# Mutating a nanobody against ChaB, round by round

The target is the ChaB protein from Actinokineospora, possibly a single domain of it.

Target sequence: MPRPTSPKTLSQTHELVMSFRPAYTAPPADWKAFREKAARLYTEIADIDRHHHHEAMAWASSEREKAAEIGRAMREARAVEAK

Starting nanobody, numbered sequentially rather than by an antibody scheme: QVQLVESGGGLVQPGGSLRLSCAASGSLFWLYAHGWYRQAPGKQRELVAHITSDGRTKYADSVKGRFTISRDNAKNTVYLQMNSLKPEDTAVYYCNEGLLFSFPSGYVPAGKYDSWGQGTQVTVSS

Folding the sequences together gives this model.
Amino acid sequence: MPRPTSPKTLSQTHELVMSFRPAYTAPPADWKAFREKAARLYTEIADIDRHHHHEAMAWASSEREKAAEIGRAMREARAVEAK
Amino acid sequence: QVQLVESGGGLVQPGGSLRLSCAASGSLFWLYAHGWYRQAPGKQRELVAHITSDGRTKYADSVKGRFTISRDNAKNTVYLQMNSLKPEDTAVYYCNEGLLFSFPSGYVPAGKYDSWGQGTQVTVSS
């Protein structure tokens, strides 16, 4: 199967992000890493697909917020277990 | 349009060293995991070493302690440092780029996209 090239549109960016989305059972660390990678891809496409700049930045911000939420939950879980 | 170009193979004496390089063309190098595989005549291709996008490594038992995989995101290049080479290491070595082991747990959701180089010959002769 041919490897995807760098996306040139927001739509292609969505397709790439979906291609490495983890299974719903994946550990929190994998989900956090997925969200961070997606946010980077959406940030990069915002300056390439300029007609969709604001939508791309909104996707980047949303993924960043999801990653941060997972990070907070992981830290809280570790604090509980340490007791 | 992604090309992987291996270099650094050759003929060495037992106990010698070689450093293989794999230059990847493309802007998504930082996203993917990379690996080195080898195939000796009459044998199946086997994993030698791999490295995830966040730097975690895994080695075949037969090369642990002798081989080191590394990568340079700025140069889009993966390396295999091979020390203490043995005749049993004689094979064609292939570079691989894909989504395998892209996450902290080593999980890769789908192995849809794998790219392979053409290979570089390593010969260790006594």
């Amino acid at each position: 199967m041919p490897r995807p090239t760098s996306p040139k549109t927001l739509s292609q960016t969505h397709e790439l992000v979906m291609s490495f989305r983890p299974a719903y059972t994946a550990p929190p660390a994998d989900w956090k890493a997925f969200r961070e990678k997606a946010a980077r891809l959406y940030t990069e496409i915002a300056d390439i697909d300029r007609h969709h700049h604001h939508e791309a930045m909104a996707w980047a911000s949303s993924e960043r917020e999801k990653a941060a939420e997972i990070g907070r939950a992981m830290r809280e879980a570790r604090a509980v277990e340490a007791k | 349009q992604v090309q992987l170009v291996e270099s650094g193979g050759g003929l060495v004496q037992p106990g010698g060293s070689l450093r293989l390089s794999c230059a990847a063309s493309g802007s998504l190098f930082w996203l993917y995991a990379h690996g080195w595989y080898r195939q000796a005549p009459g044998k199946q291709r086997e994993l030698v070493a791999h490295i995830t996008s966040d730097g975690r490594t895994k080695y075949a038992d037969s090369v642990k302690g002798r081989f080191t995989i590394s990568r340079d995101n700025a140069k889009n290049t993966v390396y295999l440092q091979m020390n203490s080479l043995k005749p049993e290491d004689t094979a064609v070595y292939y570079c691989n780029e894909g989504l395998l082991f892209s996450f902290p747990s080593g999980y890769v959701p789908a192995g849809k996209y794998d790219s392979w180089g053409q290979g570089t010959q390593v010969t260790v002769s006594s």

All structures and shifts in binding described here are computed predictions, unchecked by experiment.

## Round 1: E97G

Q: E97, in the binder's CDR3 loop, forms a salt bridge with target R3. What happens when it becomes glycine?

A: Predicted affinity is far lower, and the starting design remains the incumbent, the best so far. The model cannot place the mutant reliably. Glycine removes the negative charge paired with R3, so that pairing is probably an anchor.

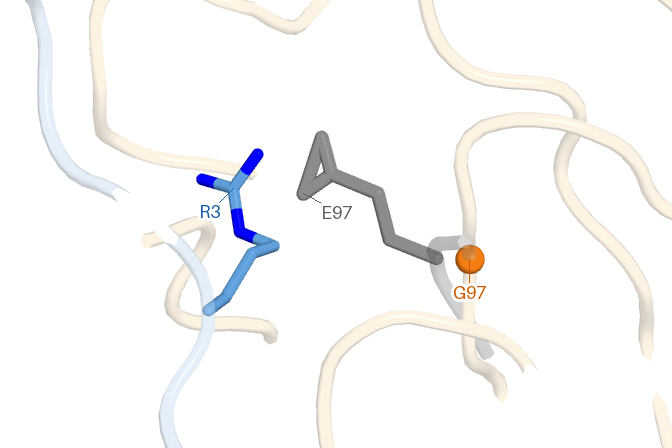
E97G beside target R3, with the old side chain in gray, the new in orange and target residues in blue. The close-ups each come from a single predicted structure, whose polar contacts are dashed; only those that persist from model to model count as bonds in the text.

## Round 2: Y32Q

Q: In CDR1, Y32 rests against the same target arginine, R3. How does glutamine fare in its place?

A: By the model, the mutant is much less likely to bind, and no dependable pose emerges. Flexible glutamine may be a poor substitute for the flat surface a ring offers arginine.

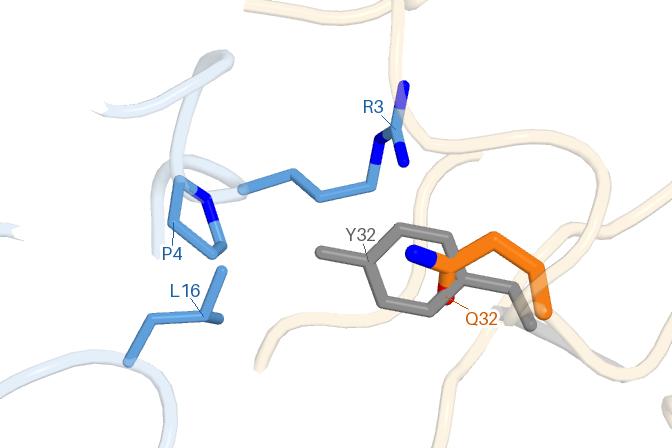
Y32Q with target R3, P4 and L16.

## Round 3: L28N

Q: CDR1 residue L28 lies against target S6. What does asparagine, similar in size but polar, do here?

A: It leaves predicted affinity much lower. With no trustworthy pose to inspect, one can only infer that the site prefers a nonpolar side chain.

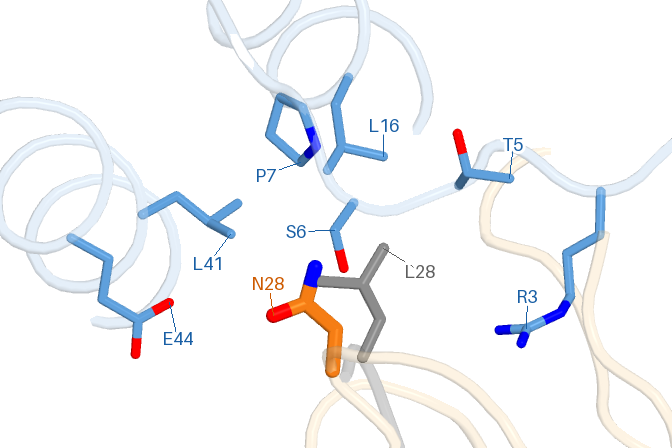
L28N amid target residues including T5, S6, L16 and L41.

## Round 4: F103L

Q: F103 in CDR3 only grazes target D30. Does trading its ring for leucine matter?

A: The design is less likely to bind, by the model, and its placement becomes uncertain. So faint a contact does not explain the loss, though the ring might help shape the loop.

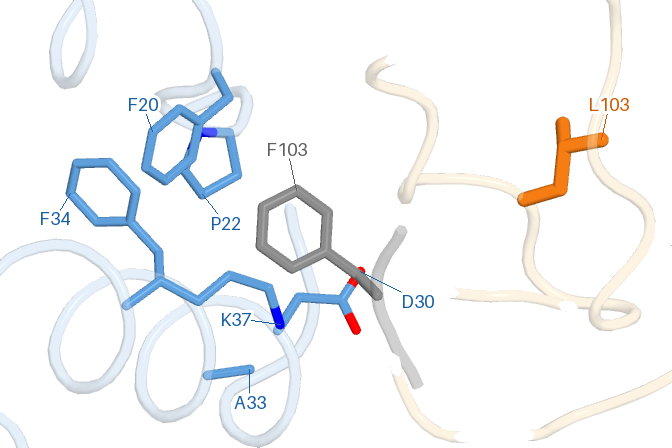
F103L near target F20, D30, F34 and K37.

## Round 5: S27D

Q: S27 in CDR1 hydrogen-bonds to target S6. What follows from making it aspartate?

A: Predicted affinity is far higher, and this mutant becomes the incumbent. D27 hydrogen-bonds to both the side chain and backbone of target S6, sits against T5 and S6, and bonds to R3 through its own backbone. Binder G26 adds another backbone bond to R3, while binder L100 meets target F20. A carboxylate can accept several hydrogen bonds at once, which probably helps secure the target's N-terminal loop.

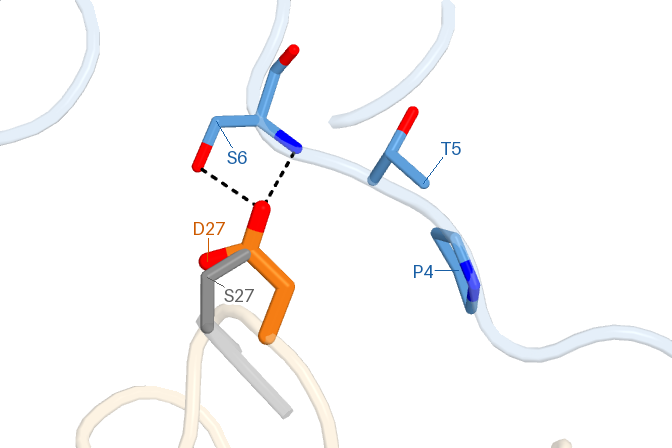
S27D alongside target P4, T5 and S6.

## Round 6: Y113M

Q: In the new incumbent, CDR3 residue Y113 leans on target P4. How does methionine compare?

A: Predicted affinity is lower, so tyrosine stays. M113 keeps no consistent contact with the target. Aromatic rings often stack well on proline, a fit that a flexible chain may not reproduce.

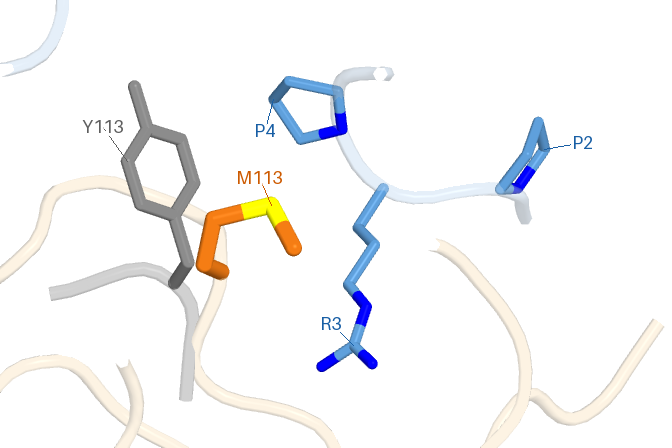
Y113M with target P2, R3 and P4.

## Round 7: W30F

Q: W30 in CDR1 lies across K37, R40 and L41 on a target helix. What does the smaller ring of phenylalanine change?

A: Predicted affinity is about the same, and the incumbent keeps W30. F30 reaches the same residues, suggesting that a single ring can cover the leucine and the nonpolar stems of the lysine and arginine.

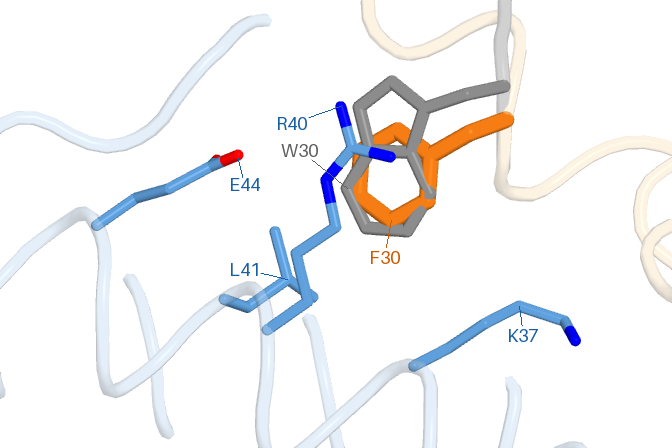
W30F facing target K37, R40, L41 and E44.

## Round 8: E97W

Q: What if E97, still salt-bridged to target R3, becomes a large tryptophan?

A: The model finds this mutant far less likely to bind and settles on no clear pose. A tiny replacement and a bulky one have now both fared badly, which points to the lost charge as the common cause.

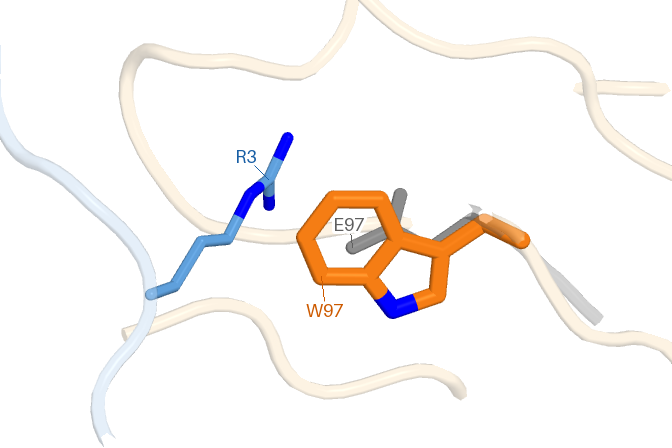
E97W next to target R3.

## Round 9: S102R

Q: S102 in CDR3 just brushes target D30. How does a positively charged arginine do near that acid?

A: Predicted affinity is much lower. R102 finds no lasting partner, not even D30. Binder V2 gains contact with target R3, but binder G26 loses its bond to R3 and binder L31 leaves target L16. The long side chain may not fit this part of the loop.

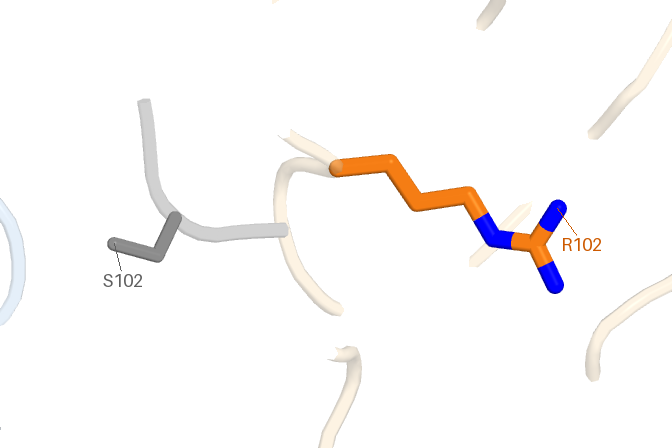
Close-up of the binder's S102R mutation.

## Round 10: D54Q

Q: D54 in CDR2 touches target A33. What comes of a longer, neutral glutamine?

A: By the model, the design is less likely to bind. Q54 keeps A33 and hydrogen-bonds to target E36, while binder L31 and F101 gain contacts with target K37 and D30, respectively. However, binder G26 loses its bond to target R3, and binder W30 and R56 part from target K37 and A29. Those losses may outweigh the gains.

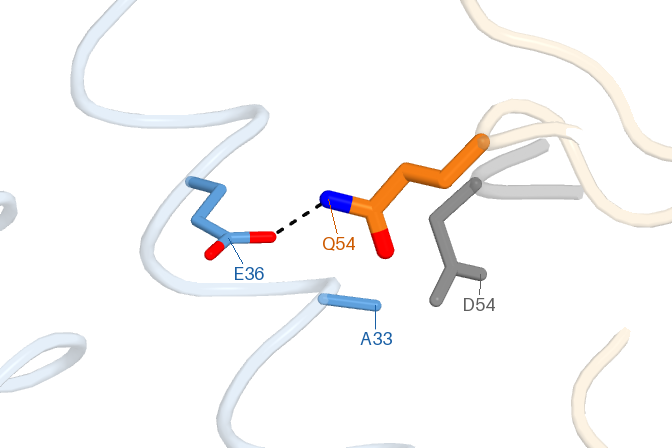
D54Q with target A33 and E36.

## Round 11: D27L

Q: Binder D27 contacts target T5 and hydrogen-bonds to R3 and S6. What is the effect of nonpolar leucine?

A: Far lower predicted affinity follows, so D27 stays. The binder shifts, leaving L27 only skimming target S6, E44 and I48. Binder W30 and F101 pick up target E44 and F20, but binder G26, L31 and D54 each lose a contact. Leucine's side chain cannot hydrogen-bond, which likely loosens the hold on S6.

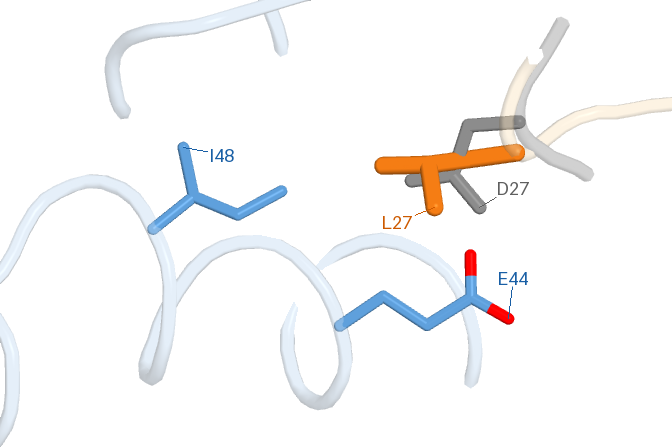
D27L with target E44 and I48.

## Round 12: F29Y

Q: F29 in CDR1 has only glancing contact with target R3. Does adding a hydroxyl make a difference?

A: The mutant is about as likely to bind, by the model, and is not kept. Y29 stays just as marginal, perhaps leaving its hydroxyl little to do. Elsewhere, binder L31 trades target L16 for L41, and binder G26 drops its bond to R3.

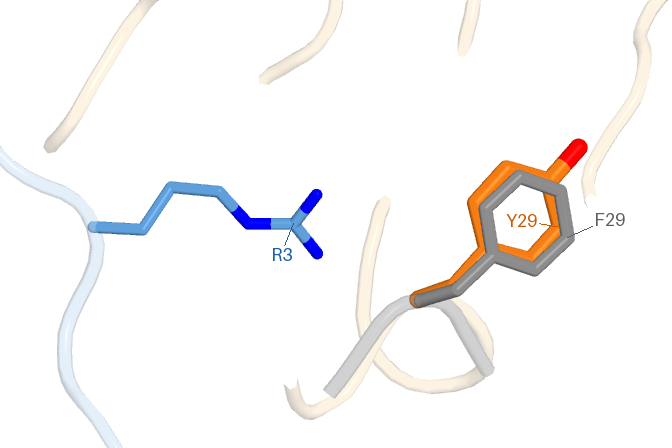
F29Y near target R3.

## Round 13: Y32F

Q: Binder Y32 sits against target R3. What if it keeps its ring but sheds its hydroxyl?

A: Predicted affinity is higher, and Y32F joins S27D in the incumbent. F32 contacts target P4 as well as R3. Taken with Y32Q, this suggests that the site wants an aromatic face, with a nonpolar edge better suited to the proline.

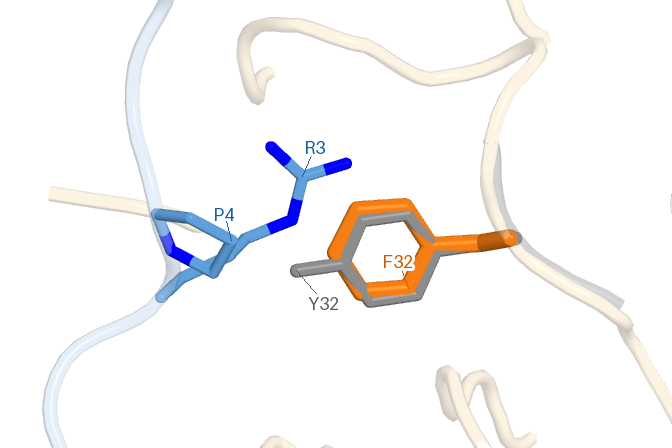
Y32F beside target R3 and P4.

## Round 14: Y113Q

Q: Binder Y113 now spans target M1, P2, R3 and P4. How does polar glutamine perform there?

A: The design comes out less likely to bind, by the model. Q113 has no stable hold on the target. Binder L31 gains target L41, and binder S53 bonds to target K37 through its backbone instead of its side chain. As with methionine, the missing ring is the likely cost.

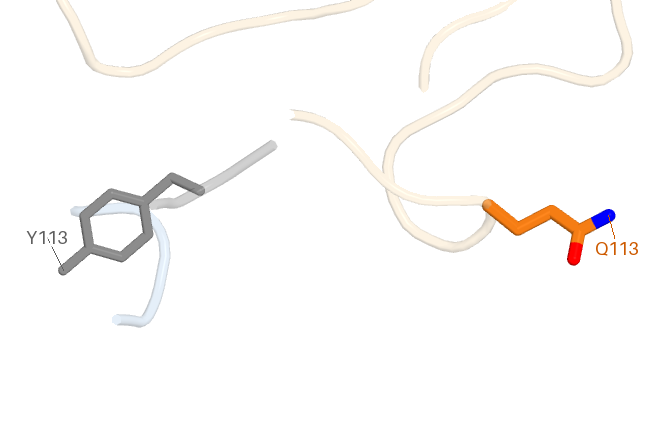
Close-up of the binder's Y113Q mutation.

## Round 15: L100M

Q: L100 in CDR3 presses against target F20. What does the longer reach of methionine do?

A: Predicted affinity is essentially unchanged, and leucine is retained. M100 touches target P22 as well as F20, but either hydrophobic side chain seems adequate here.

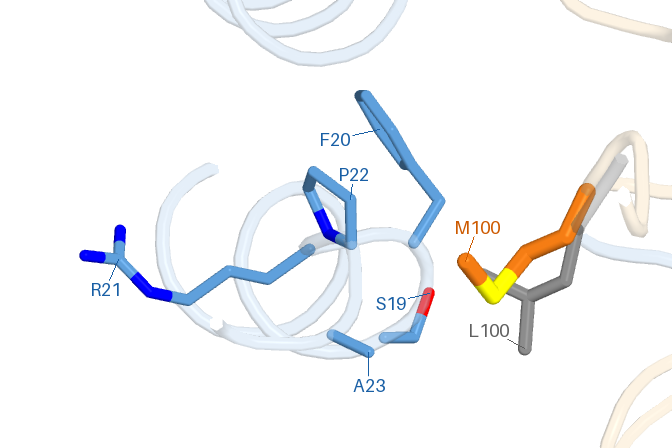
L100M along target residues S19 through A23.

## Round 16: K112L

Q: K112 in CDR3 lightly touches target S19. What happens when leucine removes its charge?

A: By the model, the design is roughly as likely to bind, so the incumbent stands. L112 only grazes target M1 and S19, which suggests a peripheral position. Binder D27 gains a salt bridge to target R3, with no evident net benefit.

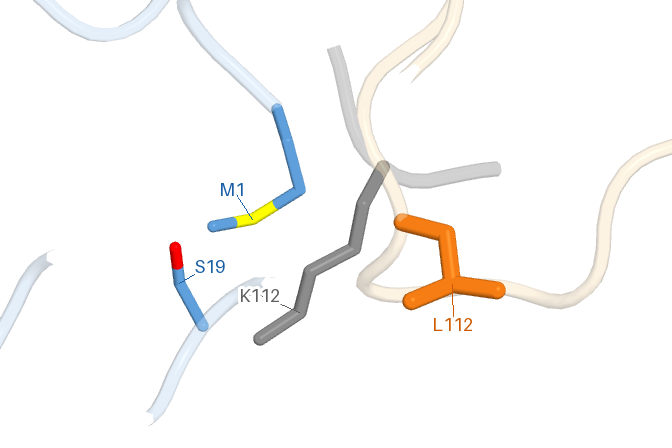
K112L with target M1 and S19.

## Round 17: W30F

Q: Binder W30 still covers target K37, R40 and L41. How does phenylalanine fare now that F32 is nearby in CDR1?

A: Again predicted affinity holds about level, and W30 stays. F30 preserves those contacts, while binder L31 adds a backbone bond to K37 and contact with L41. Either aromatic residue appears to serve.

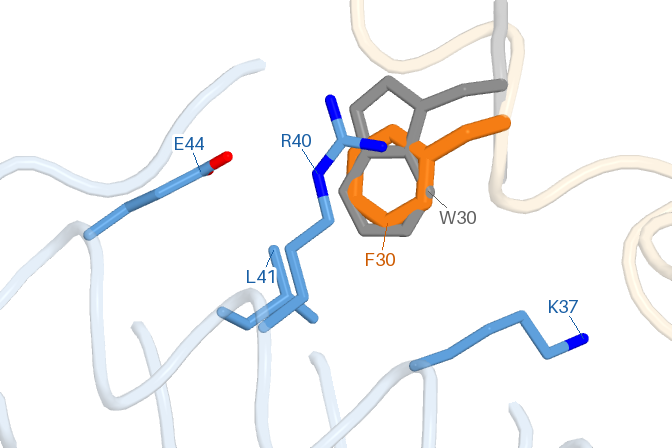
W30F in the F32 design, with target K37, R40, L41 and E44.

## Round 18: F101E

Q: F101 in CDR3 scarcely reaches target D30. What does negatively charged glutamate do in its place?

A: The mutant is more likely to bind, by the model, and takes over as the incumbent. E101 lies against D30 and forms a salt bridge with target K37. Binder L31 adds a backbone bond to that lysine, binder S53 settles against it, and binder R56 bonds to the backbone of target A29. Pairing with K37 probably outweighs any repulsion from D30.

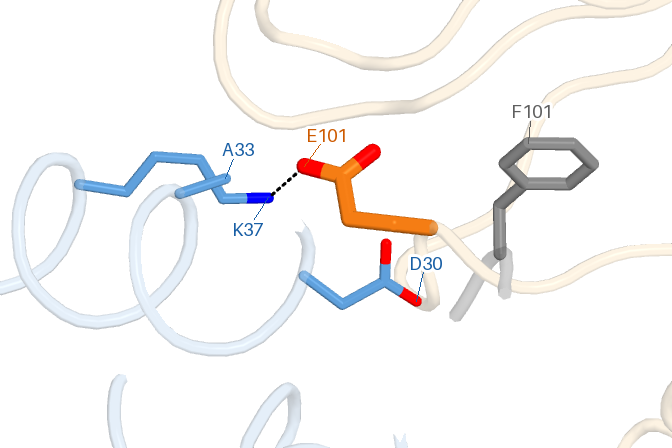
F101E with target D30, A33 and K37.

## What this target wants from a binder

The best design carries S27D, Y32F and F101E, and its predicted affinity is far higher than that of the starting nanobody.

Final sequence: QVQLVESGGGLVQPGGSLRLSCAASGDLFWLFAHGWYRQAPGKQRELVAHITSDGRTKYADSVKGRFTISRDNAKNTVYLQMNSLKPEDTAVYYCNEGLLESFPSGYVPAGKYDSWGQGTQVTVSS

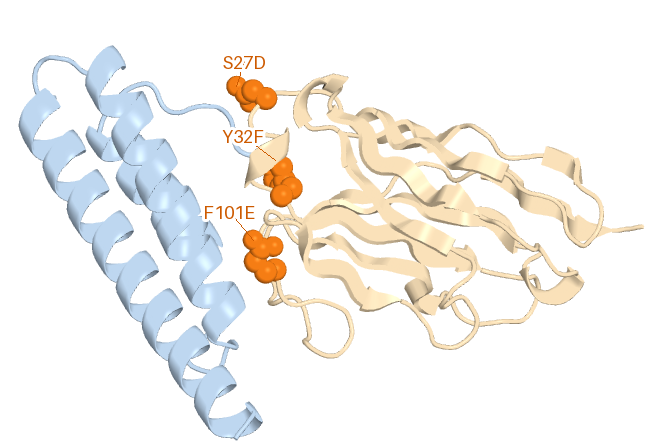
The final complex, with the target in pale blue, the binder in pale orange and the side chains of D27, F32 and E101 as orange spheres.

At the target's N-terminal loop, the predictions favor acids backed by nonpolar packing. Binder D27 hydrogen-bonds to target S6, and binder E97 pairs with target R3. Around them, the preferred binder residues are leucine at 28, phenylalanine at 32 and tyrosine at 113, all touching target P4.

Along the target's helices, the predictions favor an aromatic ring at binder position 30, with binder L31 and L99 covering target F20. Charges are matched here too: binder E101 pairs with target K37, and binder R56 with target D30. L31, R56 and L99 are never mutated, so their roles rest on modelled contacts alone.

The predictions argue against removing the binder's acids at 27, 54 or 97, losing its rings at 32, 103 or 113, or placing asparagine at 28 or arginine at 102. They are largely indifferent to F29Y, W30F, L100M and K112L, so an extra contact alone does not guarantee higher predicted affinity.